# Designing a nanobody against a Haloferax cupin

The target is a cupin type-2 domain-containing protein from Haloferax sulfurifontis: MVEHAALADLPPVMHASVFETDRPKTVRLRLEAGDEVPAHSHPGFDIVFHVVDGRMELTLDGETHEVAAGELMRFGGDRDISPRAPVDCSAVLVFAPTADD

The starting binder is a nanobody (VHH): QVQLVESGGGLVQAGGSLRLSCTASGRTSLLSVMAWFRQAPGKERDRVSAIDYSERSIWYHDSVKGRFTISRDNAKNTVYLQMNSLKPEDTAVYYCAATPWPDIDLPDQYHYWGQGTQVTVSS

This is the structural model for those sequences.
Amino acid sequence: MVEHAALADLPPVMHASVFETDRPKTVRLRLEAGDEVPAHSHPGFDIVFHVVDGRMELTLDGETHEVAAGELMRFGGDRDISPRAPVDCSAVLVFAPTADD
Amino acid sequence: QVQLVESGGGLVQAGGSLRLSCTASGRTSLLSVMAWFRQAPGKERDRVSAIDYSERSIWYHDSVKGRFTISRDNAKNTVYLQMNSLKPEDTAVYYCAATPWPDIDLPDQYHYWGQGTQVTVSS
Repeated sequence: MVEHAALADLPPVMHASVFETDRPKTVRLRLEAGDEVPAHSHPGFDIVFHVVDGRMELTLDGETHEVAAGELMRFGGDRDISPRAPVDCSAVLVFAPTADD
Repeated sequence: QVQLVESGGGLVQAGGSLRLSCTASGRTSLLSVMAWFRQAPGKERDRVSAIDYSERSIWYHDSVKGRFTISRDNAKNTVYLQMNSLKPEDTAVYYCAATPWPDIDLPDQYHYWGQGTQVTVSS
């Protein structure tokens, strides 16, 4: 099955599922300036974090990375993850299941 | 950031109906999934029903399927639980909860909670 989505059509919520399938799970994160997502984790997944608009400050295990529009990061979901918005911003996150170790 | 206020609890006879409401205020973009939980005395708090923002994903606990209906009015930032055919076993404090996460299948990631409203079903 092929799905097609426009980010502009997604619900006006901070985290919106982009597709109905969870293979891969794809989420649009939208933050307003001053927003912070409390630290959380996604065990069992690796995450591709693609900032589409604005810029974000992404804290992973207490270390902060700035990610601007057009930039991507990839990291393991077993970390403590806390995005923060210095400006209005959005990102697309893709969740890839980790292989068994 | 988000405050959730429940209403509509009370005492009702078995077989009766009650409608719970929960109105959210503050940062409503944080309300991707809204849910009802309940906790009876001496028991763990259990999820009763959940609904996502689009109203396309809805979950019910098996013990309430066919009797309870969840709905939401996004314009009013309100979630409802219509409870029909009530049984004494439905007696509990009912809590409204919300999460910014879109996955309805993640019952342990609710960040925002109301204070609860008592529902008592007499035999």

The site on the target includes a continuous stretch from P11 to S17, which passes from a largely hydrophobic loop into a strand. Other loops contribute E20, K25, E32 through D35, H40 and H42, while strands supply R30, L31 and F95. Numbering is sequential along each chain, with no antibody scheme.

The structures and binding effects described here are a prediction model's presumably sensible guesses, and none has been measured. Each step edits the baseline, meaning the best design so far.

1. The edit is P100S, in the binder's CDR3. The proline has no known partners, because the starting design cannot be placed reliably on the target. The variant is superior by the score and becomes the baseline. S100 rests against target M14, and its backbone hydrogen-bonds to target H15. Proline is rigid and lacks a backbone NH, so replacing it may let the loop pair with the target strand.

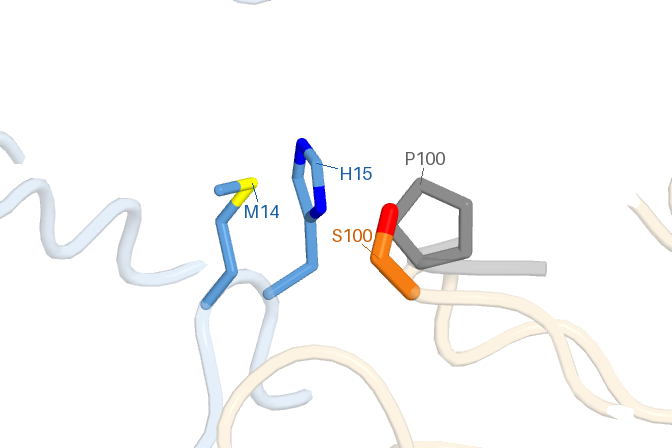
P100S beside target M14 and H15, with the old side chain gray, the new one orange and target residues blue. Only one of the repeated predictions is pictured each time, with dashes for its possible hydrogen bonds; the text counts only contacts that most of the models share.

2. W101S shrinks a CDR3 tryptophan that lies against target H15 and H42. By the score, the result is far inferior. The binder no longer has a dependable position, suggesting that the broad indole ring gives these histidines a surface that serine cannot supply.

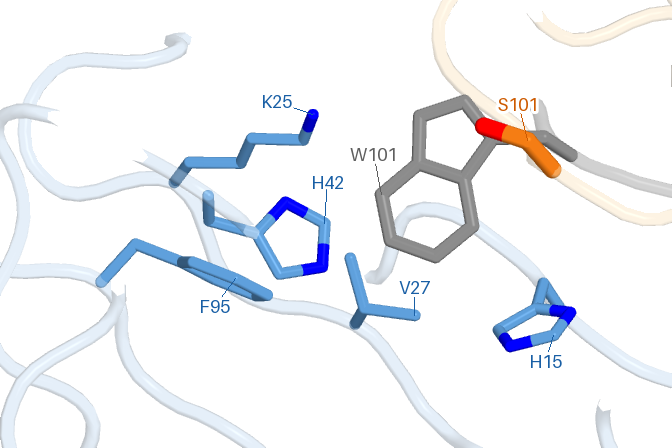
W101S with target H15, K25, V27, H42 and F95.

3. R27N and P102L come together. In CDR1, R27 touches target E32 and forms salt bridges with E32 and D35; in CDR3, P102 sits against target H15 and A16. The pair is far inferior by the score. Placement becomes uncertain, perhaps through the lost charge, the lost loop stiffness or both.

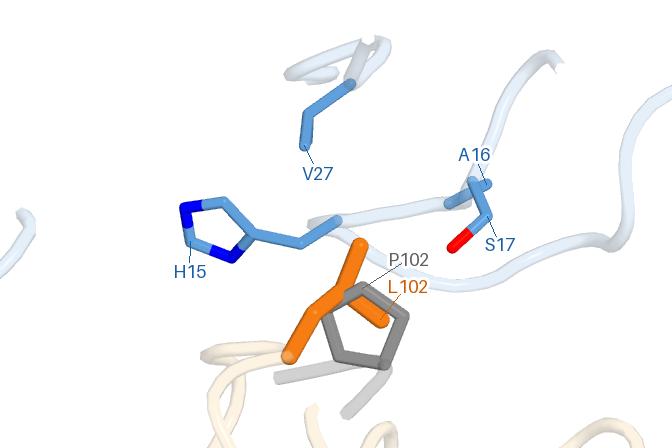
P102L with target H15, A16, S17 and V27.

4. D103L replaces a CDR3 aspartate that only grazes target K25. This design proves inferior, and the model cannot settle on a complex. So slight a contact hardly explains that, though the aspartate might support the loop's shape or suit an exposed position better than leucine.

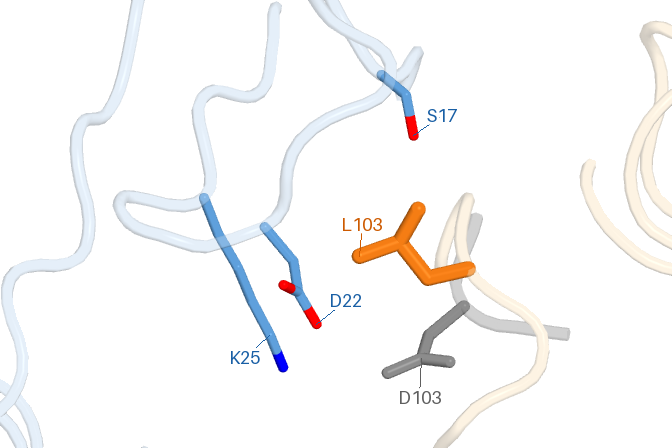
D103L with target S17, D22 and K25.

5. S29W enlarges a CDR1 serine that touches target V13 and shares a backbone-to-backbone hydrogen bond with target M14. The score rates it far inferior. No reliable arrangement emerges, possibly because tryptophan's fused rings cannot fit while that backbone pairing holds.

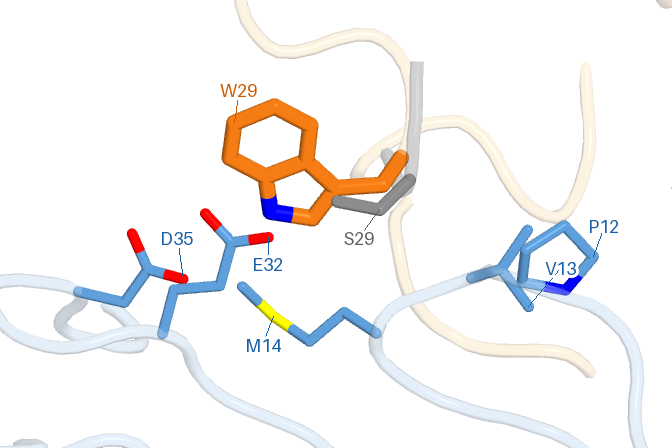
S29W with target P12, V13, M14, E32 and D35.

6. S29Y changes the same serine, alongside L31I at a CDR1 leucine that skims target V13. The score is about level, so the baseline stays. Y29 keeps the backbone bond, contacts target V13, M14 and E32, and hydrogen-bonds to target D35 and the E32 backbone. I31 remains peripheral. Losses may offset these gains: binder R27 stops resting against target E32, and binder S32 loses its hydrogen bond to the target H15 backbone.

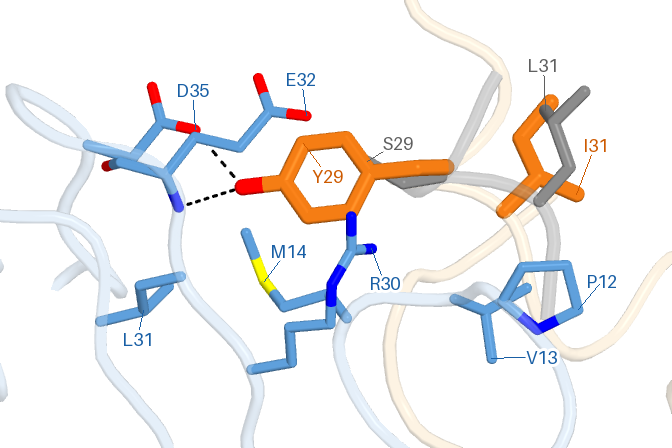
S29Y and L31I with target residues including V13, M14, E32 and D35.

7. This step combines L31F, Y53S and S100G. Binder L31 brushes target V13, Y53 in CDR2 covers target P11, P12 and V13, and binder S100 engages target M14 and H15. The combination is far inferior by the score. It yields no trustworthy complex, and with all three CDRs altered, no single edit can be blamed.

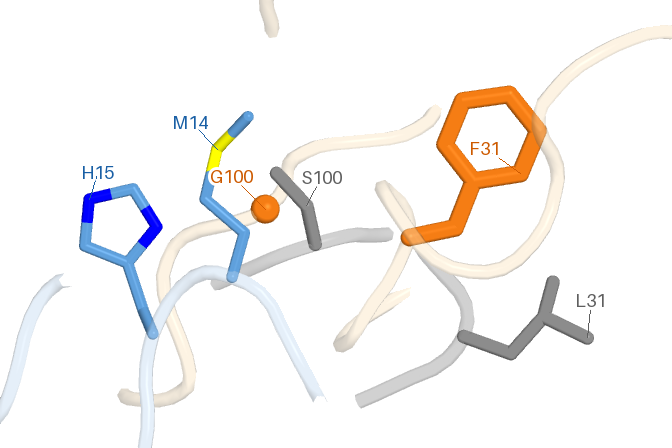
S100G and L31F with target M14 and H15.

8. Y53N alone replaces the CDR2 tyrosine lying over target P11, P12 and V13. A far inferior design results, with no secure placement. Aromatic rings stack well on prolines, and a small polar amide probably cannot cover this hydrophobic patch.

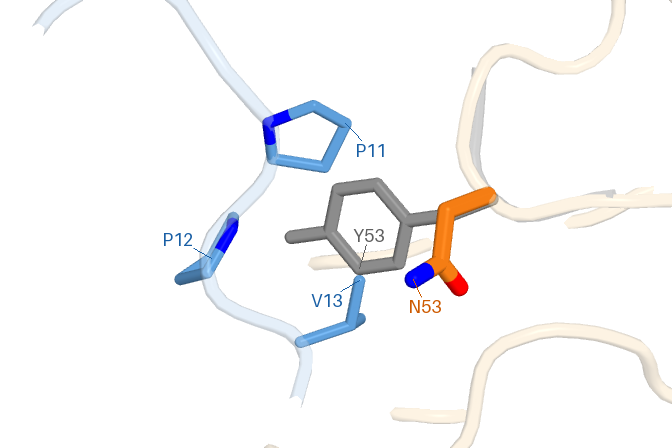
Y53N, with the variant laid onto the earlier design's pose, beside target P11, P12 and V13.

9. L30F puts a ring in place of the CDR1 leucine that leans on target M14. It is inferior by the score. The binder's position becomes doubtful, so the cause is unclear, but a rigid ring may fit beside the methionine less easily than an aliphatic chain.

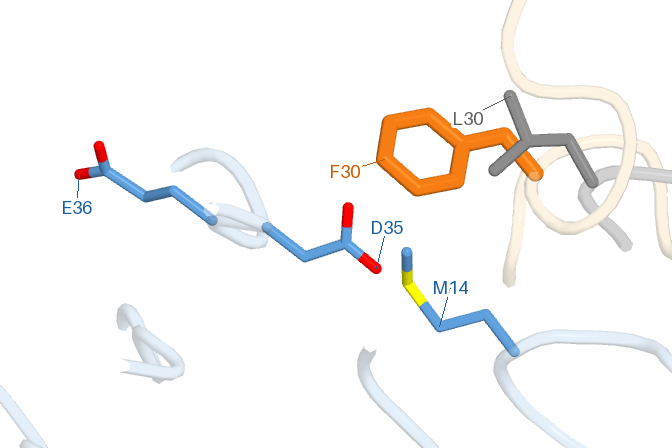
L30F with target M14, D35 and E36.

10. L30A shortens that same neighbor of target M14. The score marks it inferior to the baseline. Alanine scarcely reaches the methionine, and although binder S100 gains a hydrogen bond to target H15, the lost hydrophobic contact seems to matter more.

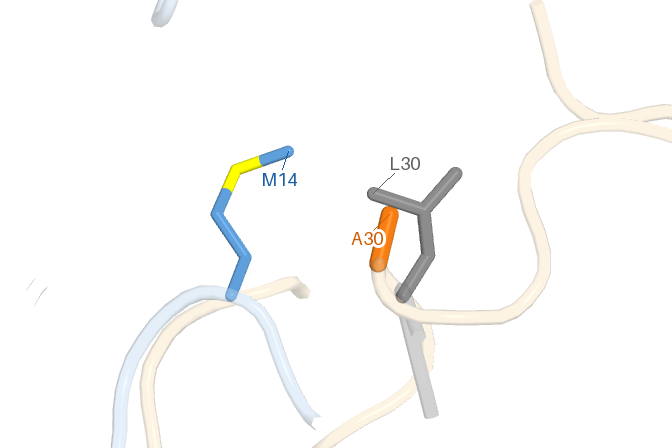
L30A with target M14.

11. S32Q is paired with R56Y. In CDR1, S32 touches target V13 and hydrogen-bonds to the target H15 backbone, while R56 in CDR2 forms a salt bridge with target E20. Together the edits are far inferior. The model finds no convincing fit, which could reflect crowding by glutamine, the missing charge pair or both.

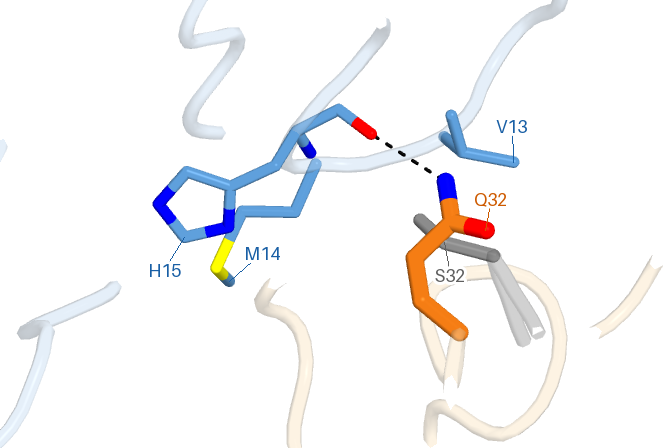
S32Q with target V13, M14 and H15.

12. The edits are S29Y, L30R and S57K. Binder S29 meets target V13 and the M14 backbone, binder L30 leans on M14, and S57 in CDR2 has no consistent partner. By the score this design is far superior, and all three edits enter the baseline. Y29 keeps the backbone bond and nestles among target V13, M14, R30, L31, E32 and D35, hydrogen-bonding to D35 and the E32 backbone. Binder R30 still touches target M14 and adds a salt bridge to D35, while binder K57 pairs with target E20. Binder R27 shifts its close contact from target E32 to D35, and S100 gains a hydrogen bond to target H15. Matching the site's acidic residues probably helps, though the credit cannot be divided among the edits.

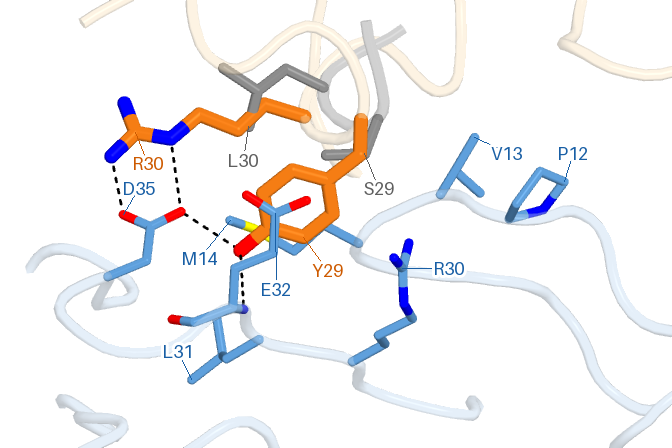
S29Y and L30R with target residues including M14, R30, L31, E32 and D35.

13. Y53K substitutes lysine for the ring over target P11, P12 and V13. The outcome is far inferior by the score. Lysine only brushes V13. Binder S32 loses its contacts with target V13 and H15, and binder R27 its salt bridge to target E32, although W101 gains contact with target F95. As with asparagine, the likely problem is the missing flat surface.

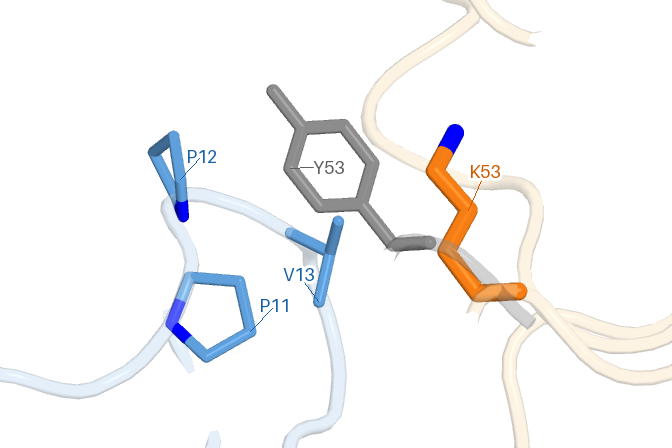
Y53K with target P11, P12 and V13.

14. Y29F, R30L and L31I alter consecutive CDR1 residues. Y29 hydrogen-bonds to target M14, E32 and D35, binder R30 engages M14 and D35, and binder L31 grazes target V13. This set is inferior to the baseline. F29 keeps target V13, M14 and R30 but loses L31, E32 and D35; binder L30 touches only M14, and I31 stays marginal. Binder R27 and S32 also lose contacts, while K57 and P102 gain some. Removing polar links around target D35 plausibly accounts for the decline.

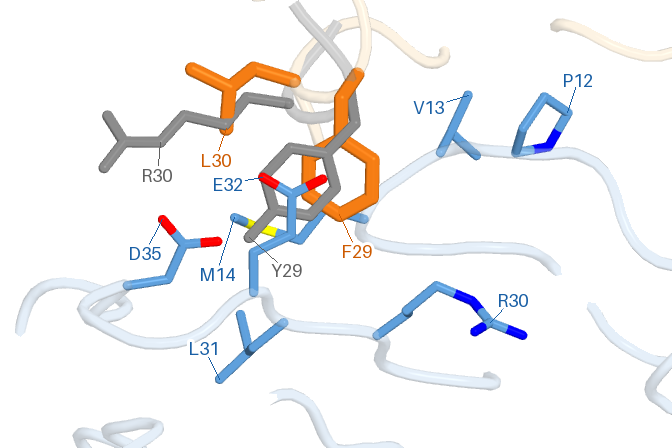
Y29F and R30L with target residues including V13, M14, R30, E32 and D35.

15. R30P and R56T replace two binder arginines, the first touching target M14 and pairing with D35, the second pairing with target E20. The variant scores as far inferior. P30 merely skims target P12 through M14, and T56 finds no lasting partner. Binder Y29 loses its backbone bond to M14, and R27 loses contacts with target E32 and D35. Beyond the lost charges, proline may distort CDR1.

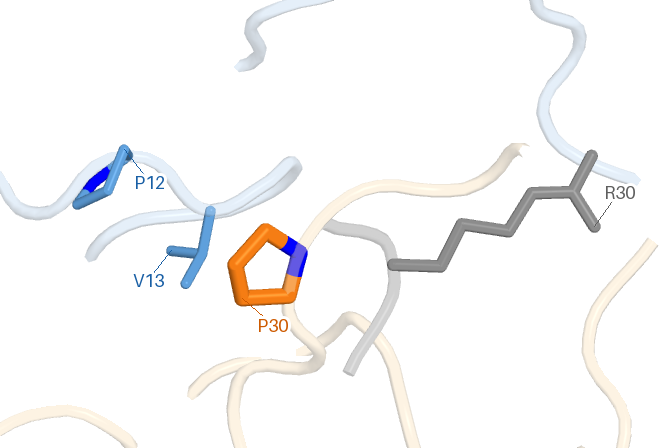
R30P, with the old binder laid onto the new pose, beside target P12 and V13.

16. Y29K exchanges the CDR1 tyrosine seated among target V13, M14, R30, L31, E32 and D35. Lysine is far inferior by the score. It retains only the backbone bond to M14, and binder R27 and S32 lose close contacts too. A positive charge near acidic residues apparently cannot replace the ring and its hydroxyl.

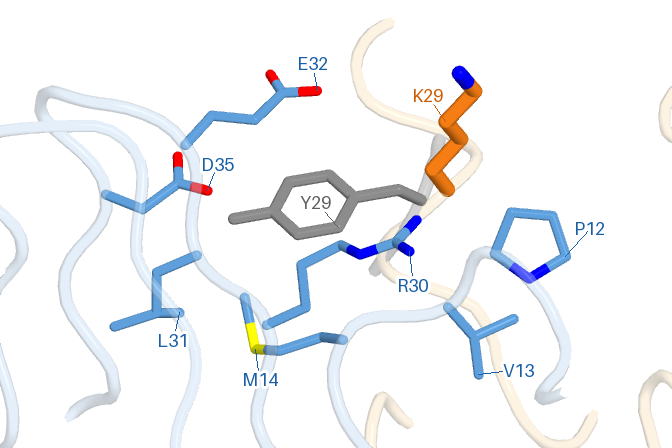
Y29K with target residues including V13, M14, E32 and D35.

17. L31I accompanies H111T. Binder L31 lightly touches target V13, and H111 in CDR3 makes no persistent target contact. The pair is superior by the score and is carried forward. I31 still only grazes V13, and T111 has no steady partner. Binder R27 loses its salt bridge to target E32, and binder S32 its contacts with target V13 and H15. The contacts do not explain this gain.

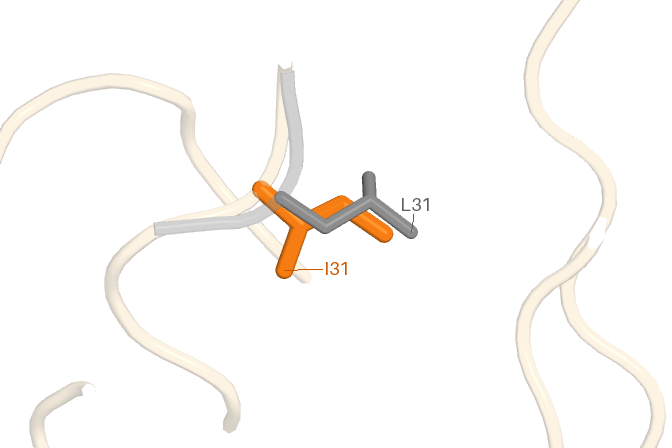
L31I, with no target residue close enough to be drawn.

18. Y29F removes just the hydroxyl from a tyrosine that touches target M14, R30, L31 and E32 and hydrogen-bonds to D35 and the E32 backbone. The score finds it far inferior. F29 holds only target M14, through side-chain contact and the backbone bond. Binder R27 and S100 lose close contact with target D35 and M14, respectively. Binder K57 gains a hydrogen bond to the target E20 backbone, but D103 approaches the like-charged target D22. The hydroxyl probably anchors the ring in its seat.

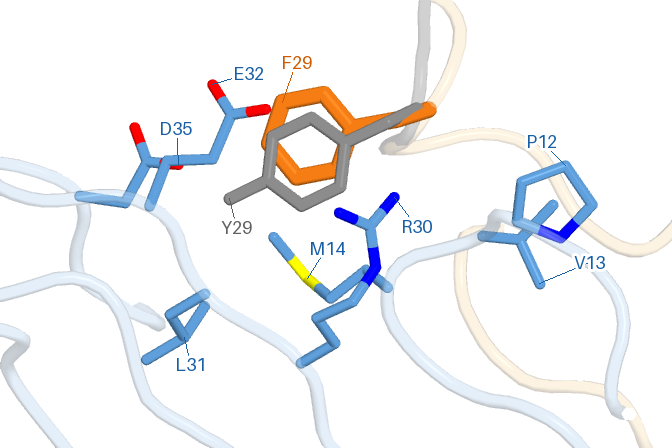
Y29F with target residues including M14, R30, L31, E32 and D35.

The best design overall comes from step 17 and carries S29Y, L30R, L31I, S57K, P100S and H111T. It is far superior to the start by the score, and its interface is predicted with confidence.

Its sequence is: QVQLVESGGGLVQAGGSLRLSCTASGRTYRISVMAWFRQAPGKERDRVSAIDYSERKIWYHDSVKGRFTISRDNAKNTVYLQMNSLKPEDTAVYYCAATSWPDIDLPDQYTYWGQGTQVTVSS

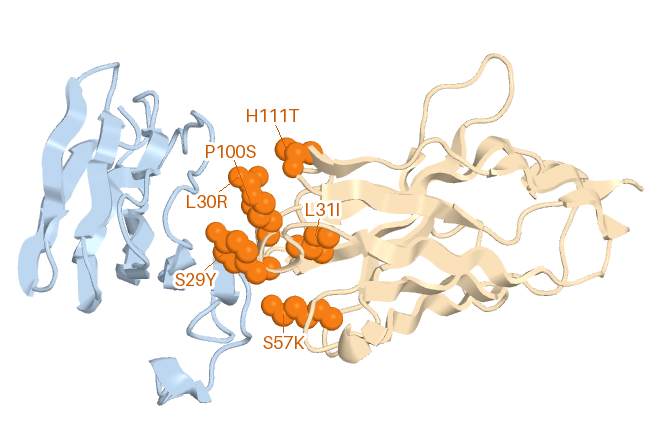
The whole final complex, with the target pale blue, the binder pale orange and side chains that differ from the start as orange spheres.

For this target, the predictions favor a binder that covers the P11 to S17 stretch with rings and hydrogen-bonds to it through the backbone. An aromatic side chain at binder position 53 suits target P11 through V13. Tryptophan at 101 meets target H15, H40 and H42, flanked by serine at 100, which hydrogen-bonds to H15, and proline at 102, which touches target H15 and S17. Position 29 favors tyrosine in the final setting, with its backbone paired to target M14 and its hydroxyl reaching E32 and D35.

Around that core, the predictions favor positive charge facing the target's acids: arginines at binder positions 27 and 30 for D35, and at 56 for E20. These charges were only changed alongside other edits, so their individual worth is uncertain, as is that of binder I31, K57 and T111, which are not among the main final contacts.

The predictions disfavor asparagine or lysine at binder position 53, proline at 100, serine at 101 and leucine at 103. They also argue against tryptophan, lysine or phenylalanine at 29, and against alanine, phenylalanine and probably proline at 30, where a long, flexible side chain appears to suit target M14.